# Antibody Fv variants against bacterial ribosomal protein bL21

The target was bacterial large ribosomal subunit protein bL21.

Target sequence: MYAVVETGGKQYRVQEGDSLVVERLDAPADGEVALERVLLVADGETCKVGTPVVDGARVVARVEKHLRGPKVTVFTYKAKKNQHRKLGHRQELTRLRIEKIEG

Starting design: VH: QVQLVQSGAEVKKPGASVKVSCKASGYTRDYQIDHWVRQAPGQGLEWMGLIIEMVDFIKYAQNFQDRVTMTRDTSISTAYMELSRLRSDDTAVYYCARMIINVERMEIRVYWGQGTTVTVSS VL: DIVMSQSPSSLSASVGDRVTITCKSSQSLLQKSSGLNLLAWYQQKPGKSPKLLIYWASTRASGVPDRFSGSGSGTDFTLTISSLQPEDFATYYCQQHKSGYTFGQGTKLEIK

Predicted structure:
Amino acid sequence: MYAVVETGGKQYRVQEGDSLVVERLDAPADGEVALERVLLVADGETCKVGTPVVDGARVVARVEKHLRGPKVTVFTYKAKKNQHRKLGHRQELTRLRIEKIEG
Amino acid sequence: QVQLVQSGAEVKKPGASVKVSCKASGYTRDYQIDHWVRQAPGQGLEWMGLIIEMVDFIKYAQNFQDRVTMTRDTSISTAYMELSRLRSDDTAVYYCARMIINVERMEIRVYWGQGTTVTVSS
Amino acid sequence: DIVMSQSPSSLSASVGDRVTITCKSSQSLLQKSSGLNLLAWYQQKPGKSPKLLIYWASTRASGVPDRFSGSGSGTDFTLTISSLQPEDFATYYCQQHKSGYTFGQGTKLEIK
């Protein structure tokens, strides 16, 4: 059984037991979270396809930790851009353990 | 933004197979469902099946399950639909369509190929 | 299987007329989790590919004129064209997105 979930504007193929890194979620480390925007659930020969989502489906995950991505340089191209506004940016992320696919 | 170009018209005899191609240009990072749909002369649209490339999932409409095969070649951005054991009532225009669902904006877009006429006659 | 029935199968109308086309499904198309009705409307002109007009029962696709509107919920849906233009004479199809992607049989709109 696997599902496709959407979180943080990105889509992820997941199975129970998977670890994945997503955009930062507002939940404590070792806390439980539900990913409710489920686009697809496949279970052997059956598949439920969402447009936009699969009704009644959810993915239960546990927050393993919060972390930050690699440092990148961010520029703005607006008329008032200043070179001294060249800032380092690190994406806020959450690592999840997929515990259960319901639906 | 997305363009779908299909292979040319085909004439087949009963019992043969036909393989229609659909080449996509343009790209999207959004969730997409690719469909095949046919239309017999003077008749309505008939859904044949779908491909979800992101998860390698294929589902056929029940009426076509035993005769249709849908495949793809991602290196050339091309999908294929093959229909076997052709009958005269398989004479139709065959379309590919790409349904793009942007979940963040809550928007659907659908792009269609130009259609491929398949004629099955003895 | 979800069966889609359109009414009427054809109609004649004049430029400027208001037209309604109905679509009934054998099962509710309401998706409870999203609150959306999973129904689309397409326009098709002879020799051309279909064009998406409306999705989720009432949301107009990009580039579609505002004279096209969709309404309804559950099993009963309506496409309305508020003032027909010469380019609106076509065949119209509803399509459900809940289980499979089945189409209604079509409604042919002809110039009177």

All structures and binding outcomes below were computed predictions, and none was tested by experiment.

## The light chain and the target's T51–D55 loop

The first mutant carried L:S33N in CDR-L1 (H: and L: mark the binder's heavy and light chains, each numbered sequentially; target residues have no prefix). L:S33 had packed against D55 and hydrogen-bonded to it through both backbone and side chain. No effect on affinity was expected, so the starting design remained the reference, the best design so far. Asparagine kept the packing and the backbone bond, suggesting that the side-chain bond was dispensable in this setting.

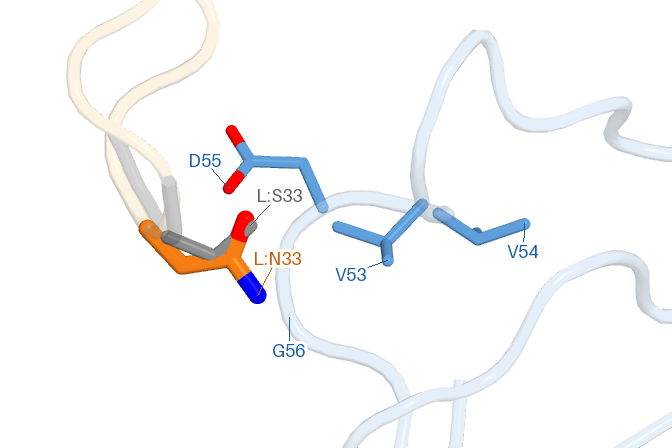
L:S33N beside target residues V53 to G56, with the old side chain in gray, the new one in orange and the target's residues in blue. Only one of the repeated predictions is pictured each time, with dashes for its possible hydrogen bonds; a bond that most other predictions lack is treated as absent in the text.

L:Y101F removed the hydroxyl from a CDR-L3 tyrosine that rested on T51. The edit was expected to strengthen the complex and was carried forward. Phenylalanine still lay against T51, while L:H97 gained a hydrogen bond to T51 and H:Y31 gained packing and a hydrogen bond at G50. The backbone bond from L:K32 to D55 was lost. Removing the hydroxyl may have let neighbouring residues settle more closely around T51.

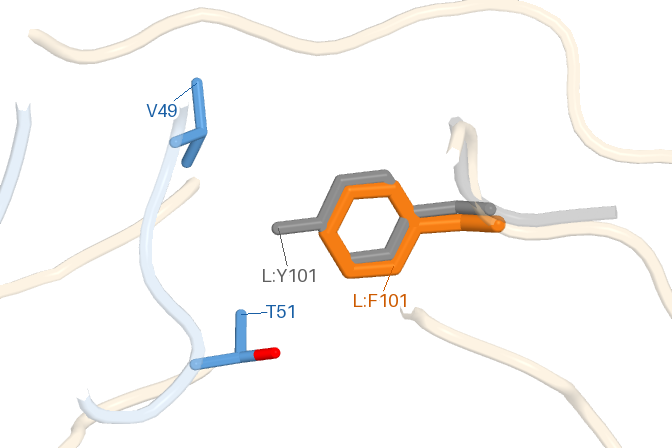
L:Y101F with target residues V49 and T51.

L:F101Q replaced that ring on T51 with a flexible, polar side chain. It yielded a binder predicted to grip the target less firmly than the reference. Glutamine found no lasting contact, and H:Y31 stopped packing on G50. Taken together, the variants here suggested a preference for an aromatic ring, best without a polar tip.

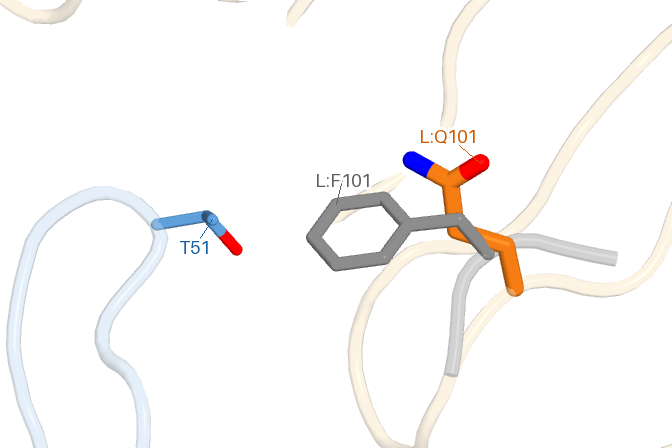
L:F101Q next to target residue T51.

## The target's strands and the surroundings of P52

H:M54N changed a CDR-H2 methionine that lay against the strand residues V4 and Q11. Its predicted effect on affinity was detrimental. Asparagine hydrogen-bonded to Q11 but gave up the packing, and the adjacent H:V55 shifted its packing from Y2 and L40 to V4. The new bond probably could not repay the loss of a longer, nonpolar side chain.

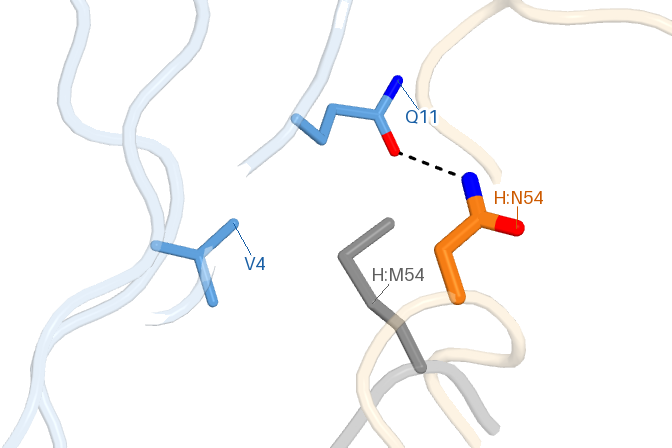
H:M54N with target residues V4 and Q11.

L:W56D altered a CDR-L2 tryptophan that covered T51 and P52 and hydrogen-bonded to the T51 backbone. The edit was expected to weaken the complex. Aspartate made no persistent contact with the target, and H:Y31 lost its hold on G50, although some contacts formed elsewhere. A small carboxylate offers neither a flat face for proline nor a hydrogen-bond donor, which likely explained the result.

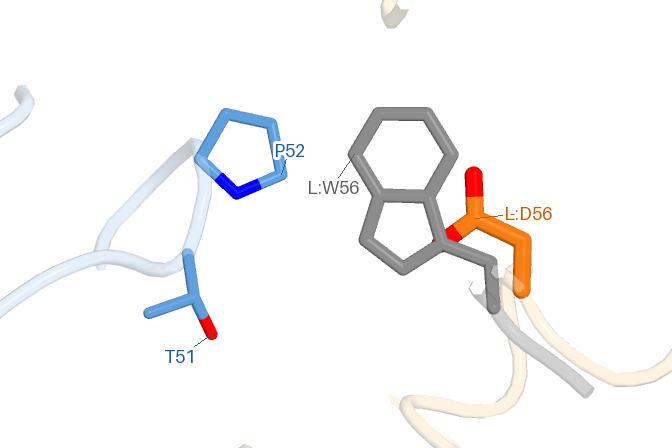
L:W56D beside target residues T51 and P52.

In CDR-H1, H:Y31L replaced a tyrosine that packed against L39 and G50 and hydrogen-bonded to the backbone of each. The resulting binder was modelled as holding the target less firmly than the reference. Leucine still touched L39, and its backbone bonded to Q11, but the tyrosine's hydrogen bonds and G50 packing disappeared, as did the contact of L:F101 with T51. Hydrophobic bulk alone seemed insufficient here.

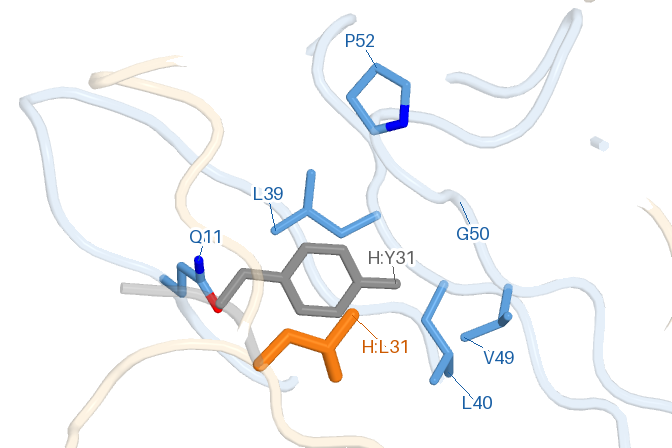
H:Y31L among target residues Q11, L39, L40 and G50.

H:V103I enlarged a CDR-H3 valine that, in the reference, only grazed E6, R37, L39, P52 and V53. The predicted effect on affinity was negligible, and valine was retained. Isoleucine packed against E6, R37, L39 and P52. The contacts did not explain why this closer fit brought no benefit.

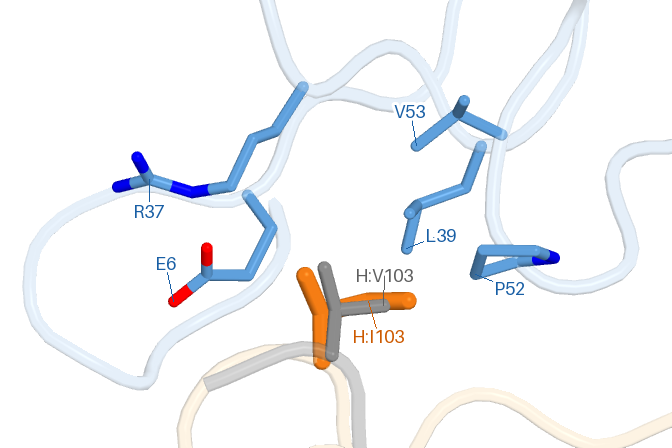
H:V103I with target residues E6, R37, L39, P52 and V53.

## Contacts around the target's V53–G56 and L39–L40

L:Q31N shortened a CDR-L1 glutamine that hydrogen-bonded to the V53 backbone and leaned on V53 and D55. The complex was expected to be stronger, and this mutant became the reference. Asparagine preserved the bond to V53 and the packing on D55. In addition, L:K32 regained its backbone bond to D55, and L:S33 bonded to the G56 backbone. The shorter amide plausibly let CDR-L1 sit closer to the target loop.

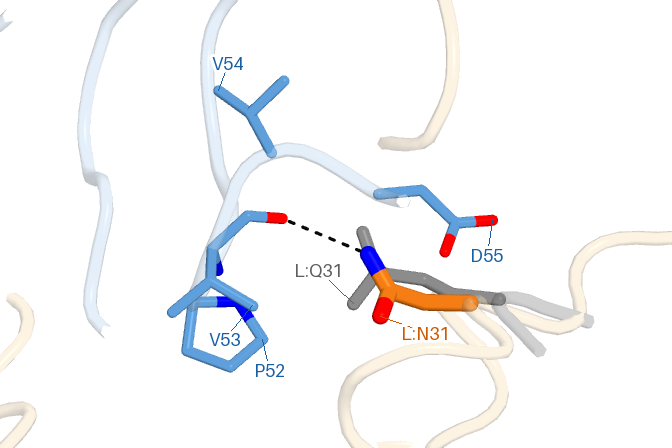
L:Q31N alongside target residues P52 to D55.

H:Y31L was then made in this reference, where the tyrosine touched L40 as well as packing and hydrogen-bonding at L39 and G50. It yielded a binder with a far weaker predicted grip. Leucine again packed on L39 and bonded to Q11 through its backbone, leaving the tyrosine's other contacts unreplaced. The penalty may have been larger this time because the tyrosine had become more fully engaged.

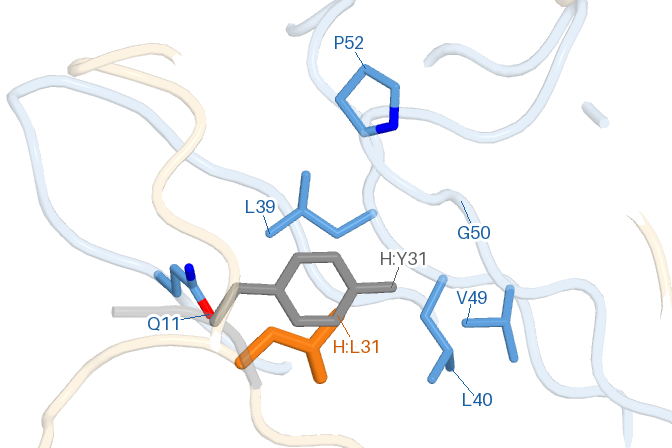
H:Y31L near target residues Q11, L39, L40 and G50.

H:Y31P put proline in place of the same tyrosine on L39, L40 and G50. The computed effect on affinity was strongly detrimental. No reliable binding geometry emerged, so new contacts could not be assigned. Like leucine, proline lacks the aromatic ring and hydroxyl, and its constrained backbone may also have distorted CDR-H1.

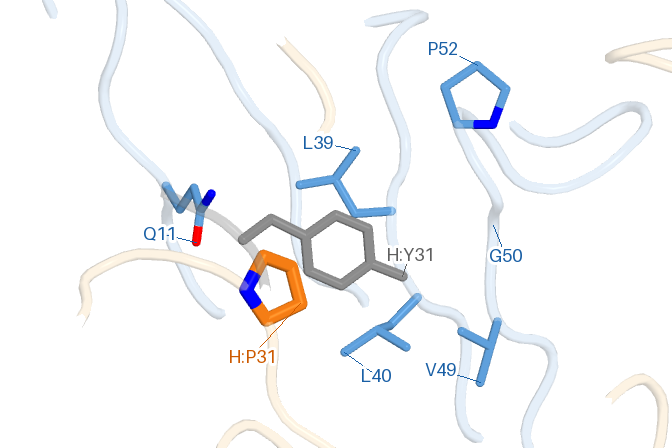
H:Y31P with target residues Q11, L39, L40 and G50.

L:N31M exchanged the asparagine that bonded to the V53 backbone and touched D55 for methionine. A weaker complex was expected. Methionine spread over P52, V53 and D55, but the bond to V53 vanished, along with that between L:S33 and G56. Broader packing apparently did not make up for these polar links.

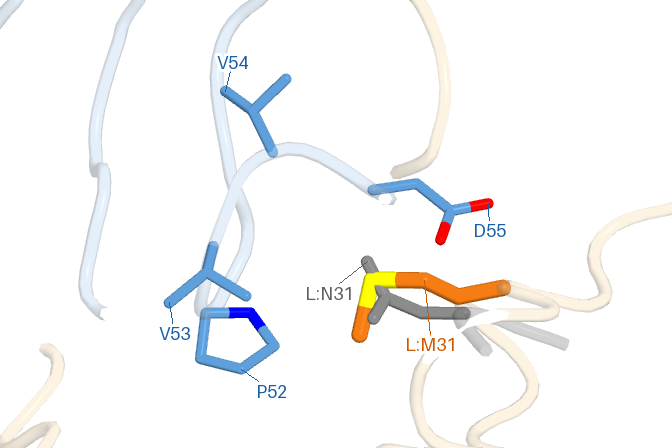
L:N31M beside target residues P52, V53 and D55.

H:V55L lengthened a CDR-H2 valine seated against Y2 and L40. This binder was predicted to hold the target far less firmly than the reference. Leucine kept L40 but traded Y2 for V4, while H:Y31 lost packing on L40 and G50, and H:I52 lost it on L40. The larger side chain probably fitted poorly and pushed its neighbours away from the target.

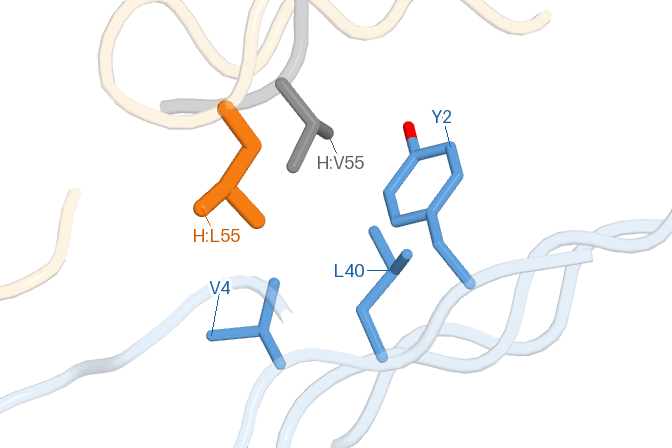
H:V55L among target residues Y2, V4 and L40.

L:N31L introduced leucine where asparagine had bonded to the V53 backbone and rested on D55. Its expected effect on affinity was severely detrimental. Leucine packed on V53 and D55, but as with methionine, the V53 bond and the bond from L:S33 to G56 were absent. H:I52 also lost contact with L40. Both nonpolar variants pointed to a need for the amide, and branched leucine may have been the harder to accommodate.

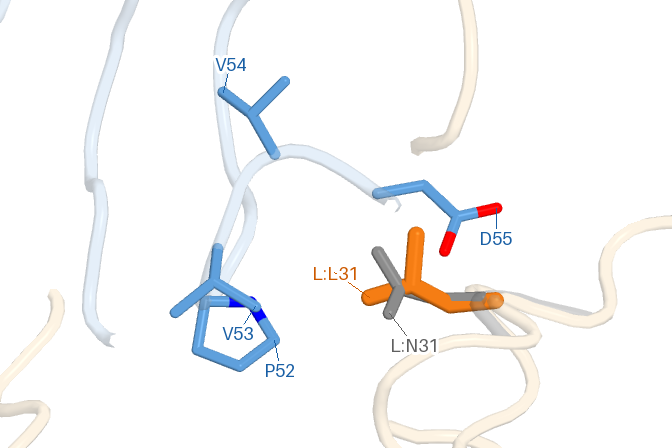
L:N31L with target residues P52, V53 and D55.

L:S33Y substituted tyrosine for the serine that hydrogen-bonded to D55 and to the G56 backbone. The edit was expected to weaken the complex greatly. Tyrosine merely brushed D55 and G56, and packing was also lost between H:Y31 and L40 and between H:V103 and R37. Since asparagine had been tolerated in the starting design, the bulk of the ring was the likely problem.

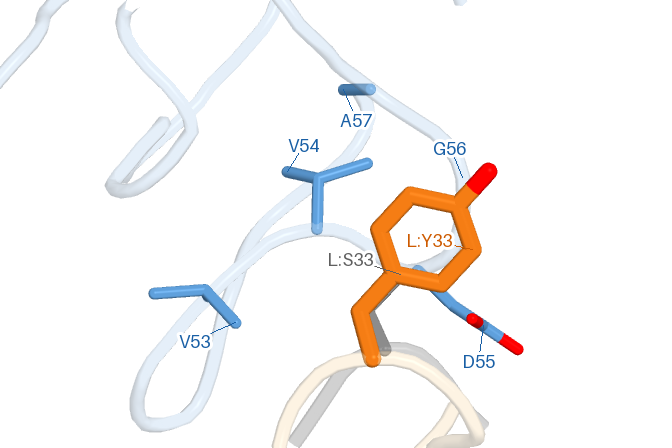
L:S33Y alongside target residues V53 to A57.

## CDR-H3 and the target's E6–G9 segment

H:E104Y changed a CDR-H3 glutamate that hydrogen-bonded to the G9 backbone and lay close to E6. It yielded a binder predicted to grip the target more firmly, which became the reference. Tyrosine packed over E6, G8 and G9 without keeping the hydrogen bond. H:V103 gained contact with P52, while H:I33 lost contact with V49. The edit probably relieved repulsion between the negatively charged glutamates and laid a ring on the backbone left exposed by the glycines, though these contributions could not be separated.

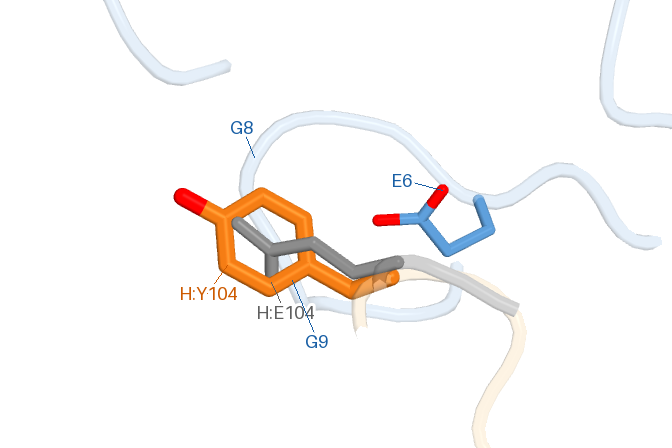
H:E104Y with target residues E6, G8 and G9.

## The interface as a whole

The best design overall combined L:Y101F, L:Q31N and H:E104Y. It was predicted to bind far better than the starting design, and its interface was modelled with confidence.

Final design: VH: QVQLVQSGAEVKKPGASVKVSCKASGYTRDYQIDHWVRQAPGQGLEWMGLIIEMVDFIKYAQNFQDRVTMTRDTSISTAYMELSRLRSDDTAVYYCARMIINVYRMEIRVYWGQGTTVTVSS VL: DIVMSQSPSSLSASVGDRVTITCKSSQSLLNKSSGLNLLAWYQQKPGKSPKLLIYWASTRASGVPDRFSGSGSGTDFTLTISSLQPEDFATYYCQQHKSGFTFGQGTKLEIK

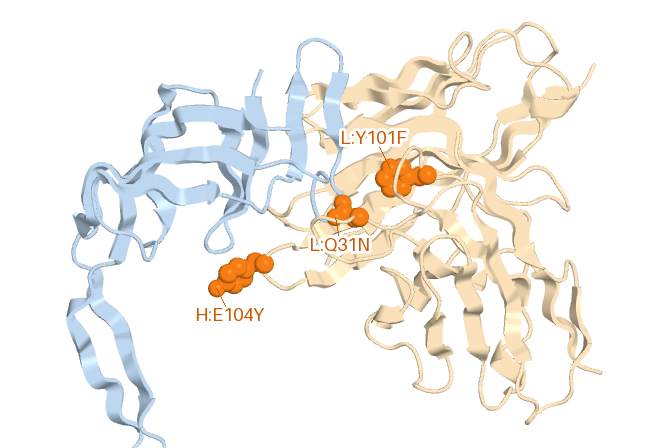
The whole final complex, with the target in pale blue, the binder in pale orange and side chains that differ from the start as orange spheres.

On the target's strands, the predictions favored closely fitted, largely hydrophobic side chains. H:Y31 combined ring packing on L39, L40 and the adjoining G50 with hydrogen bonds to the target backbone, and neither leucine nor proline could stand in for it. In CDR-H2, H:M54 on V4 was preferred to asparagine, and the compact H:V55 on Y2 and L40 was preferred to leucine.

Along the target loop, the predictions favored aromatic rings at one end and short polar side chains at the other. L:F101 and L:W56 covered T51 and P52, while L:N31 and L:S33 supplied hydrogen bonds to V53, D55 and G56. Beside E6, G8 and G9, the neutral ring of H:Y104 was preferred to an acid.

The predictions thus argued against replacing contacting rings with smaller side chains, trading the L:N31 amide for nonpolar packing, placing a bulky ring at L:S33, enlarging H:V55, or leaving a negative charge next to E6.